Biochemist: The target, a DUF2538 domain-containing protein, presents helices with aliphatic and aromatic side chains bordered by charges. How does a minibinder cover that greasy surface while accommodating its polar groups?

The target sequence is MATRKTYERYEHIKHMFDKLDEIITSPGDLSHKRKDFYYLDEYHQQNYEALLIYYSDASQNPLMDGACYILGIPAIFKKLNIFDHEVPLDFVFDDESLSQTFTSLDVFDQYLIAAVLEVSNIQIFTPSGYAMGMTHWDMKHMQLFWQYTAILKLH

The starting 71-residue binder is LSENMSKEEKEKYLADVAPMYDDLMKMKKFLEELIEEAEKEGQDIRVIAKLRALLKETKKEIKEDKKILNQ

Structure prediction before any mutation:
């Protein structure tokens, strides 16, 4: 029993060293299966792919997958240190208040993030970010939101 | 550690964990240096994400080993 658990941990740690060697010697094809999604630019796509890599279970959870897509938007992504967070949307709050990082974002990006939270039954605005966005987003924000909703439906 | 393990089983388990801890600490240091270099060189954010995911996993395993070794 103890030997069996030790063997399993050793195999896991061995795989971690194998992963490191693979990253160093052959990073592989970085192209993503979601090539046909709408993206603002290649940086939006790269950021989304990086988030799905870092949050390894996100691609199997529609709420997290969609969150990573929105957080990959360059204007949002560059203002966060996403890699310091256990959960992708954790940066929105500082204790029980909205964080300065979140409130420093463009208001229409705030509405996108708020709509993501509302899908998870977390409301941070009244009127809702969805309601404010649907009546005020330009076509770029609308295309981002439509792609986000398509990600939720594809699961 | 399980309370149902024999004294001999506990000692063997701890002896197996100590080398894993040393390897993990070396991996952590190497990953931290590699990430710093990759960010400085402007490497693809997806490569950095792979390295940072592995660093997170390494730190998790180090924490578990510290817990076991401190008993």
């Amino acid at each position: 029993m103890a030997t069996r658990k030790t063997y399993e941990r050793y195999e896991h740690i061995k795989h971690m060293f194998d992963k490191l060697d693979e990253i160093i010697t052959s990073p592989g094809d970085l192209s993503h299966k979601r090539k046909d999604f709408y993206y603002l630019d290649e940086y939006h796509q790269q950021n989304y792919e990086a988030l799905l890599i870092y949050y390894s279970d996100a691609s199997q959870n529609p709420l997290m997958d969609g969150a990573c897509y929105i957080l990959g938007i360059p204007a949002i992504f560059k203002k966060l240190n996403i890699f310091d967070h256990e959960v992708p949307l954790d940066f929105v709050f500082d204790d029980e208040s909205l964080s300065q990082t979140f409130t420093s974002l463009d208001v229409f990006d705030q509405y996108l993030i708020a709509a993501v939270l509302e899908v998870s039954n977390i409301q941070i605005f009244t009127p809702s970010g969805y309601a404010m966005g649907m009546t005020h987003w330009d076509m770029k924000h609308m295309q981002l939101f439509w792609q986000y909703t398509a990600i939720l439906k594809l699961h | 550690l399980s309370e149902n393990m024999s004294k001999e089983e506990k000692e063997k388990y701890l002896a197996d964990v100590a080398p894993m801890y040393d390897d993990l600490m070396k991996m952590k240091k190497f990953l931290e240096e590699l990430i710093e270099e990759a960010e400085k060189e402007g490497q693809d954010i997806r490569v950095i994400a792979k390295l940072r995911a592995l660093l997170k996993e390494t730190k998790k395993e180090i924490k578990e080993d510290k817990k076991i070794l401190n008993q």

Structural biologist: It lays two helices across the site. Every structure and binding effect we discuss is computed, not measured. Each step is compared with the parent sequence, the best design up to that point.

Biochemist: In the binder, is the effect of lysine 50 to arginine with aspartate 65 to leucine positive, negative, or null?

Structural biologist: Null for predicted affinity, so neither is kept. Arg50 retains target Ile23 and Ile53 and adds Leu30, while Leu65 replaces a salt bridge to target Arg9 with nonpolar contact.

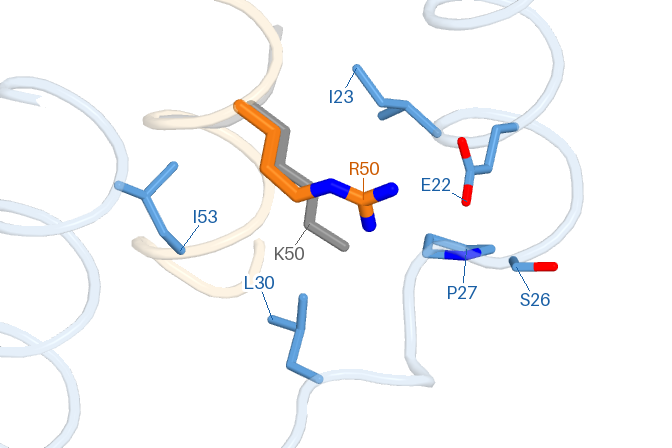
Lysine 50 to arginine near target Ile23, Leu30 and Ile53, with the old side chain gray, the new one orange and target residues blue. Dashes in these pictures mark polar contacts in a single prediction; the description keeps to bonds found in a majority of the models.

Biochemist: How would you categorise alanine 49 to isoleucine?

Structural biologist: Strongly affinity-reducing, by prediction. Ala49 nestles against target Ala50, Ile53 and Phe83, where a branched side chain probably lacks room. The variant has no reliable placement to check that against.

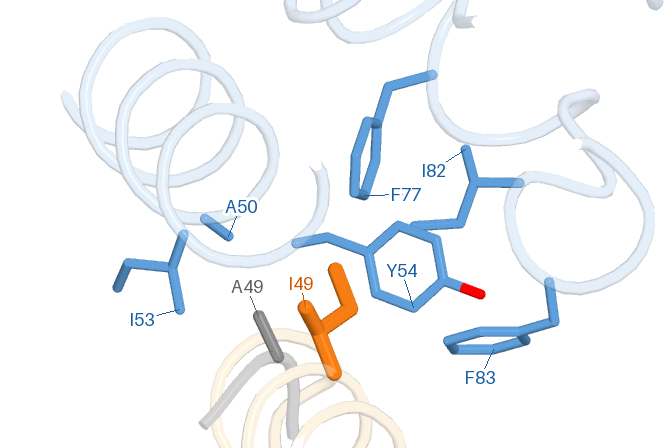
Alanine 49 to isoleucine near target Ala50, Ile53 and Phe83.

Biochemist: Would you expect lysine 50 to tyrosine to help engagement?

Structural biologist: Yes, it is predicted to help, and it enters the parent sequence. Tyr50 keeps target Ile23 and Ile53, adds Met16 and Leu20, and hydrogen-bonds to the Met16 backbone. A ring with a polar tip seems to suit this hydrophobic patch, although the binder's first helix gives up some contacts.

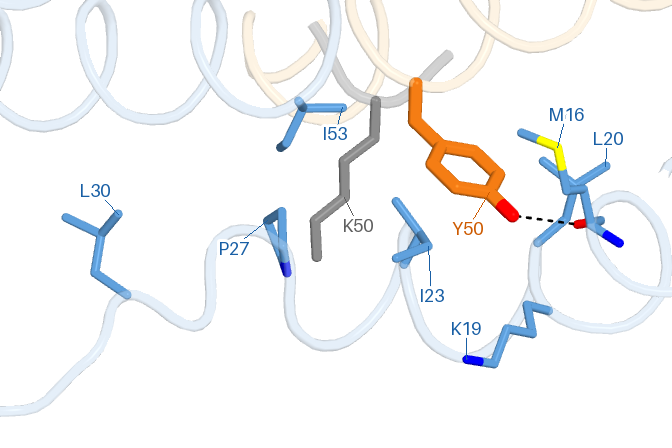
Lysine 50 to tyrosine near target Met16, Leu20, Ile23 and Ile53.

Biochemist: What is the effect of glutamine 43 to phenylalanine with arginine 46 to threonine?

Structural biologist: Strongly negative for predicted affinity. Gln43, in the binder's loop, only grazes target Ile24, but Arg46 lies against target Pro27, Gln46, Ala50 and Ile53 and pairs with Glu49. Threonine lacks that reach and charge, a plausible cause, though the mutations come together and the complex is uncertain.

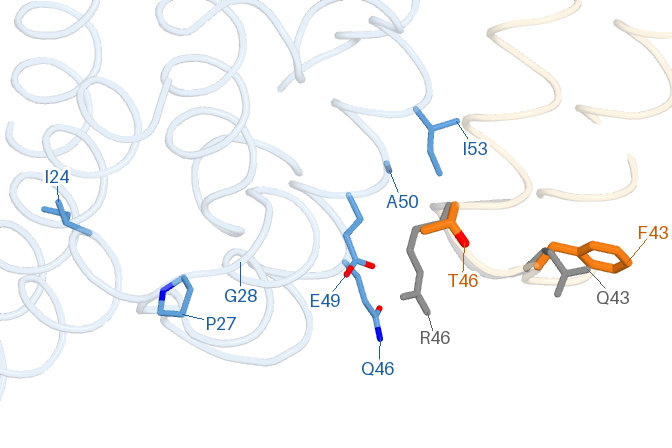
Glutamine 43 to phenylalanine and arginine 46 to threonine near target Ile24, Pro27 and Glu49.

Biochemist: Categorise arginine 46 to leucine with glutamate 64 to tryptophan.

Structural biologist: Sharply affinity-reducing in the model, with no dependable bound arrangement. Leucine cannot form the salt bridge to target Glu49. Glu64 only brushes target Arg9, but tryptophan's bulk could also contribute.

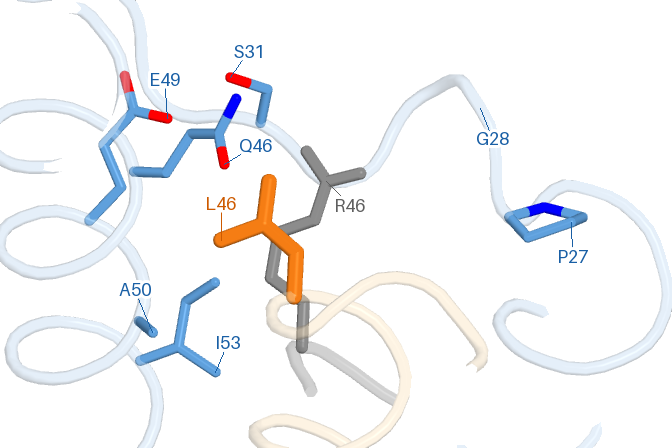
Arginine 46 to leucine near target Pro27, Glu49 and Ile53.

Biochemist: Should isoleucine 45 to phenylalanine help?

Structural biologist: No, it is expected to hinder engagement. Ile45, at the start of the second helix, touches target Gln46, Ala50, Phe77 and Phe83. The ring meets only target Gln46 and Glu49, and binder Arg46 loses contacts too. Shape apparently matters more here than hydrophobicity alone.

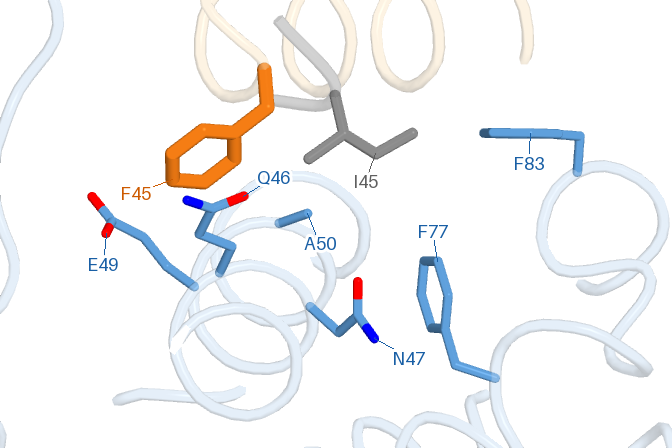
Isoleucine 45 to phenylalanine near target Gln46, Phe77 and Phe83.

Biochemist: Is alanine 49 to leucine with alanine 53 to asparagine positive, negative, or null?

Structural biologist: Very negative, as computed. Ala49 faces target Ala50, Ile53 and Phe83, and binder Ala53 faces target Tyr54. Enlarging both may hold the helices apart, though no trustworthy structure emerges.

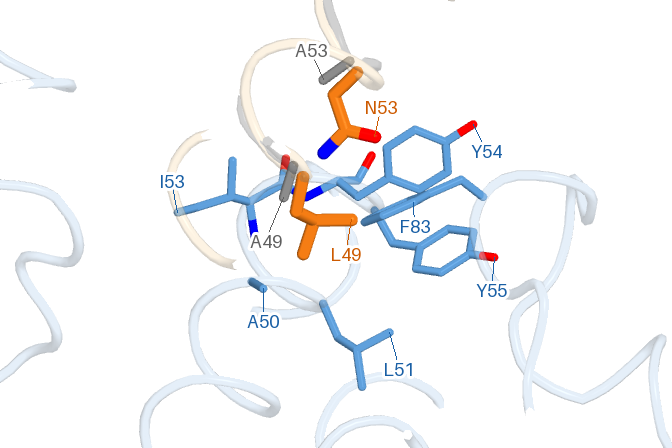
Alanine 49 to leucine and alanine 53 to asparagine, overlaid on the parent pose near target Ile53, Tyr54 and Phe83.

Biochemist: Which category fits arginine 46 to phenylalanine with alanine 53 to glycine?

Structural biologist: Affinity-reducing, by a large predicted margin. Phe46 keeps most of arginine's neighbours but loses target Pro27 and the Glu49 salt bridge. Gly53, lacking a methyl group, scarcely reaches target Tyr54 and may loosen its own helix. Either mutation could be responsible.

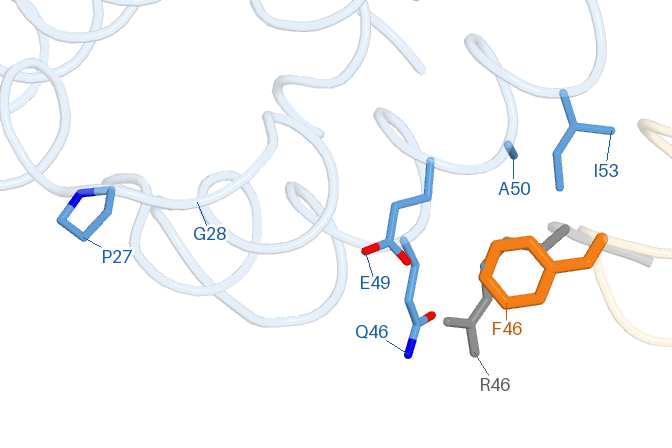
Arginine 46 to phenylalanine near target Gln46, Glu49 and Ile53.

Biochemist: Would methionine 20 to glutamate with leucine 54 to tyrosine help?

Structural biologist: No, modelled engagement weakens. Met20 rests on target Tyr7 and Tyr10, and binder Leu54 on target Met16, Phe17 and Leu20. Neither replacement holds a steady contact, and the binder shifts, suggesting a poorer match to these largely nonpolar surfaces.

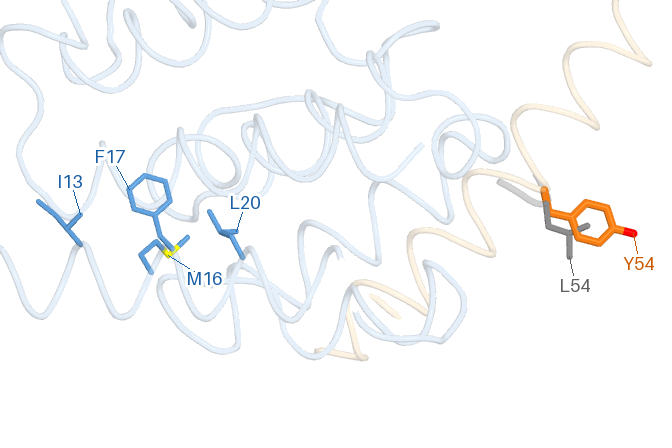
Leucine 54 to tyrosine near target Met16, Phe17 and Leu20.

Biochemist: What is the effect of leucine 54 to tyrosine with lysine 56 to arginine?

Structural biologist: Negative, by prediction. Of leucine's partners, the new tyrosine retains only target Met16. Arg56 adds a hydrogen bond to the backbone of the target's own Tyr54, but the binder moves, and its first helix loses contacts with target Tyr10, Ile13 and Phe17.

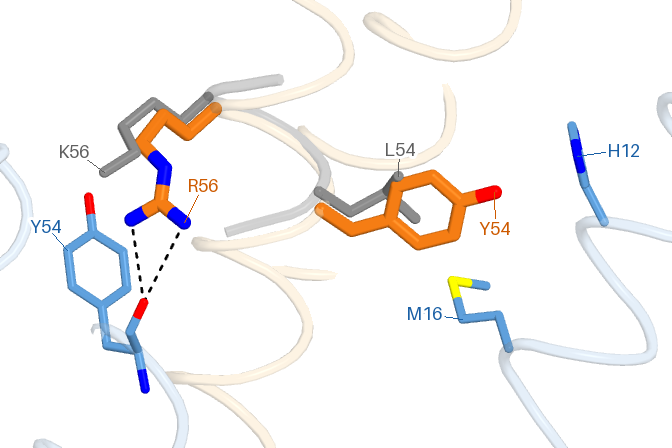
Leucine 54 to tyrosine and lysine 56 to arginine near target His12, Met16 and Tyr54, with the parent overlaid on the variant's pose.

Biochemist: And the category for leucine 54 to isoleucine?

Structural biologist: Affinity-neutral in the model, so leucine stays. Ile54 holds target Met16 and Phe17 but not Leu20. Elsewhere, binder Leu24 releases target Ile13, while binder Asp16 gains backbone hydrogen bonds at the target's amino terminus, perhaps balancing the losses.

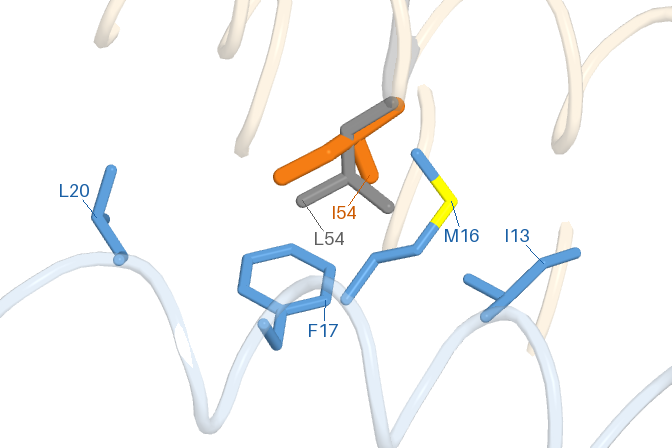
Leucine 54 to isoleucine near target Met16, Phe17 and Leu20.

Biochemist: Would you expect methionine 20 to serine with glutamate 61 to leucine to help?

Structural biologist: No, predicted engagement seems unaffected, and neither is kept. Ser20 loses methionine's aromatic partners, and the binder shifts. Leu61 forfeits the salt bridge to target Arg9 but extends onto target Thr6 and Tyr10, which may compensate.

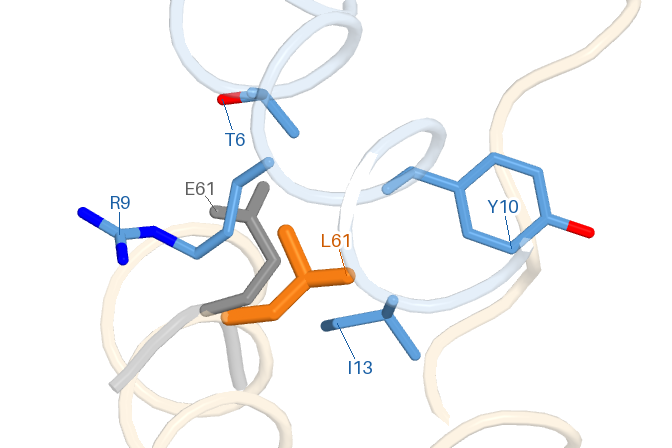
Glutamate 61 to leucine near target Thr6, Arg9, Tyr10 and Ile13.

Biochemist: Is tyrosine 50 to phenylalanine positive, negative, or null?

Structural biologist: Strongly negative for computed affinity, and the binder cannot be placed with confidence. The mutation removes only the hydroxyl that bonds to the backbone of target Met16. Since lysine and arginine are also accommodated here, I infer that the position favors a polar tip on a nonpolar body.

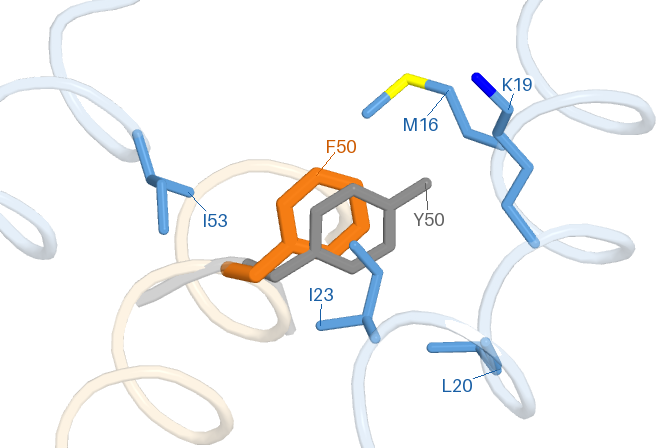
Tyrosine 50 to phenylalanine, overlaid on the parent pose near target Met16, Leu20 and Ile23.

Biochemist: Categorise tyrosine 13 to aspartate.

Structural biologist: Affinity-neutral by prediction, so it is not adopted. Tyr13, on the first helix, touches target Ala2 and Thr3 and hydrogen-bonds to Thr6. Aspartate merely skims Thr3, so those interactions look dispensable, although binder Glu64 does gain contact with target Arg9.

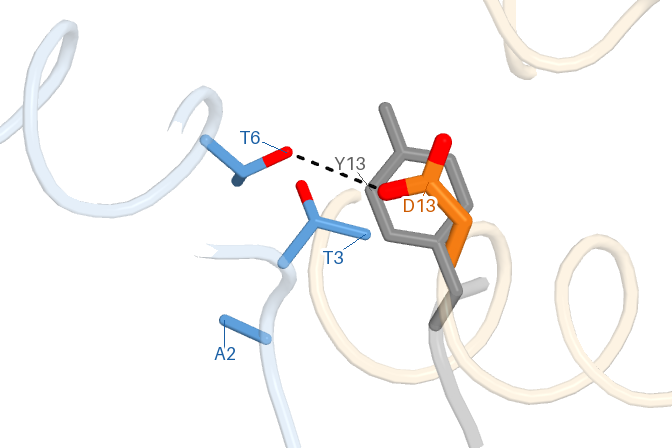
Tyrosine 13 to aspartate near target Ala2, Thr3 and Thr6.

Biochemist: Should tyrosine 13 to phenylalanine with glutamate 64 to tyrosine help?

Structural biologist: Yes, the predicted gain is large, and both join the parent sequence. Phe13 gives up the hydrogen bond and settles against target Thr3, Thr6 and Tyr7. Binder Tyr64 lies against target Arg9, which glutamate hardly reaches, and binder Met5 picks up target Thr3. Better packing at this end may explain it, but neither mutation can be credited alone.

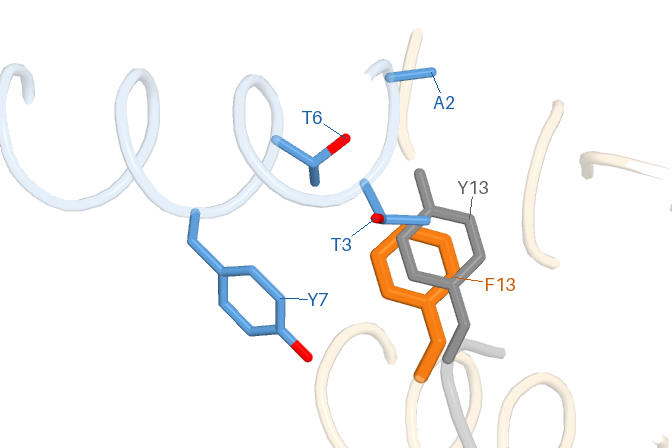
Tyrosine 13 to phenylalanine near target Thr3, Thr6 and Tyr7.

Biochemist: What is the effect of leucine 54 to tyrosine by itself?

Structural biologist: Strongly negative in the model. Leucine's hold on target Met16, Phe17 and Leu20 disappears, the binder shifts, and its Phe13 leaves target Thr3 and Thr6. As isoleucine is tolerated, tyrosine is probably too large or too polar here.

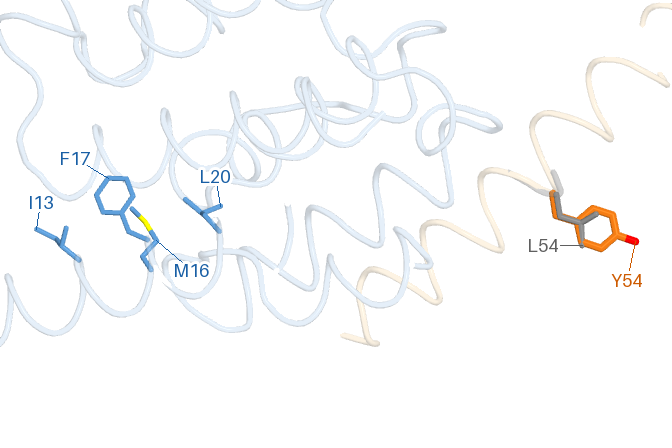
Leucine 54 to tyrosine near target Ile13, Met16, Phe17 and Leu20.

Biochemist: How would you categorise methionine 20 to glutamate alone?

Structural biologist: Greatly affinity-reducing, as computed. Contact with target Tyr7 and Tyr10 goes, and the shifted binder again loses Phe13 contacts. Serine also loses these tyrosines, yet is tolerated alongside Leu61, so the cost may come from the charge, from uncompensated loss of packing, or both.

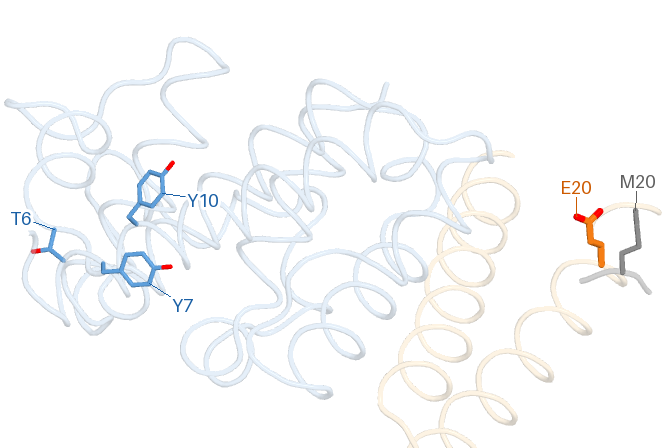
Methionine 20 to glutamate near target Thr6, Tyr7 and Tyr10.

Biochemist: Which design comes out best?

Structural biologist: The one carrying lysine 50 to tyrosine, tyrosine 13 to phenylalanine and glutamate 64 to tyrosine. It is predicted to bind far better than the start, with a confidently modelled interface.

Its sequence is LSENMSKEEKEKFLADVAPMYDDLMKMKKFLEELIEEAEKEGQDIRVIAYLRALLKETKKEIKYDKKILNQ

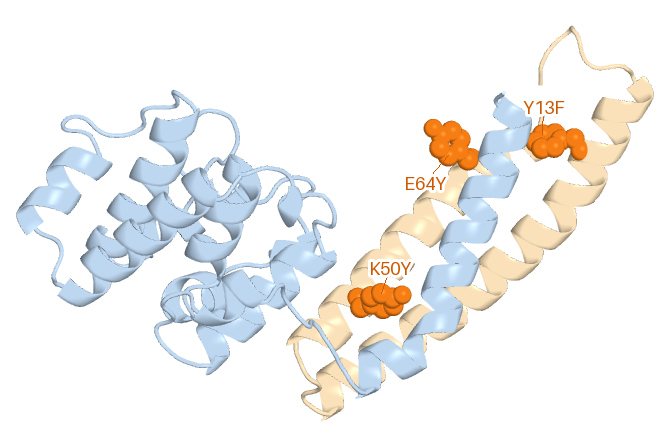
The whole final complex, with the target pale blue, the binder pale orange and side chains that differ from the start as orange spheres.

Biochemist: So what does this target want from a binder?

Structural biologist: On the binder's second helix, the predictions favor tyrosine at 50, combining hydrophobic packing with a backbone hydrogen bond, and branched aliphatic side chains at 45 and 54. They favor a small alanine at 49 and, judging from paired mutations, alanine at 53 and arginine at 46 opposite target Glu49. Near the target's amino terminus, they favor binder methionine at 20, plus phenylalanine at 13 together with tyrosine at 64. They argue against enlarging 49, putting phenylalanine at 45 or tyrosine at 54, placing glutamate at 20, or removing the hydroxyl at 50.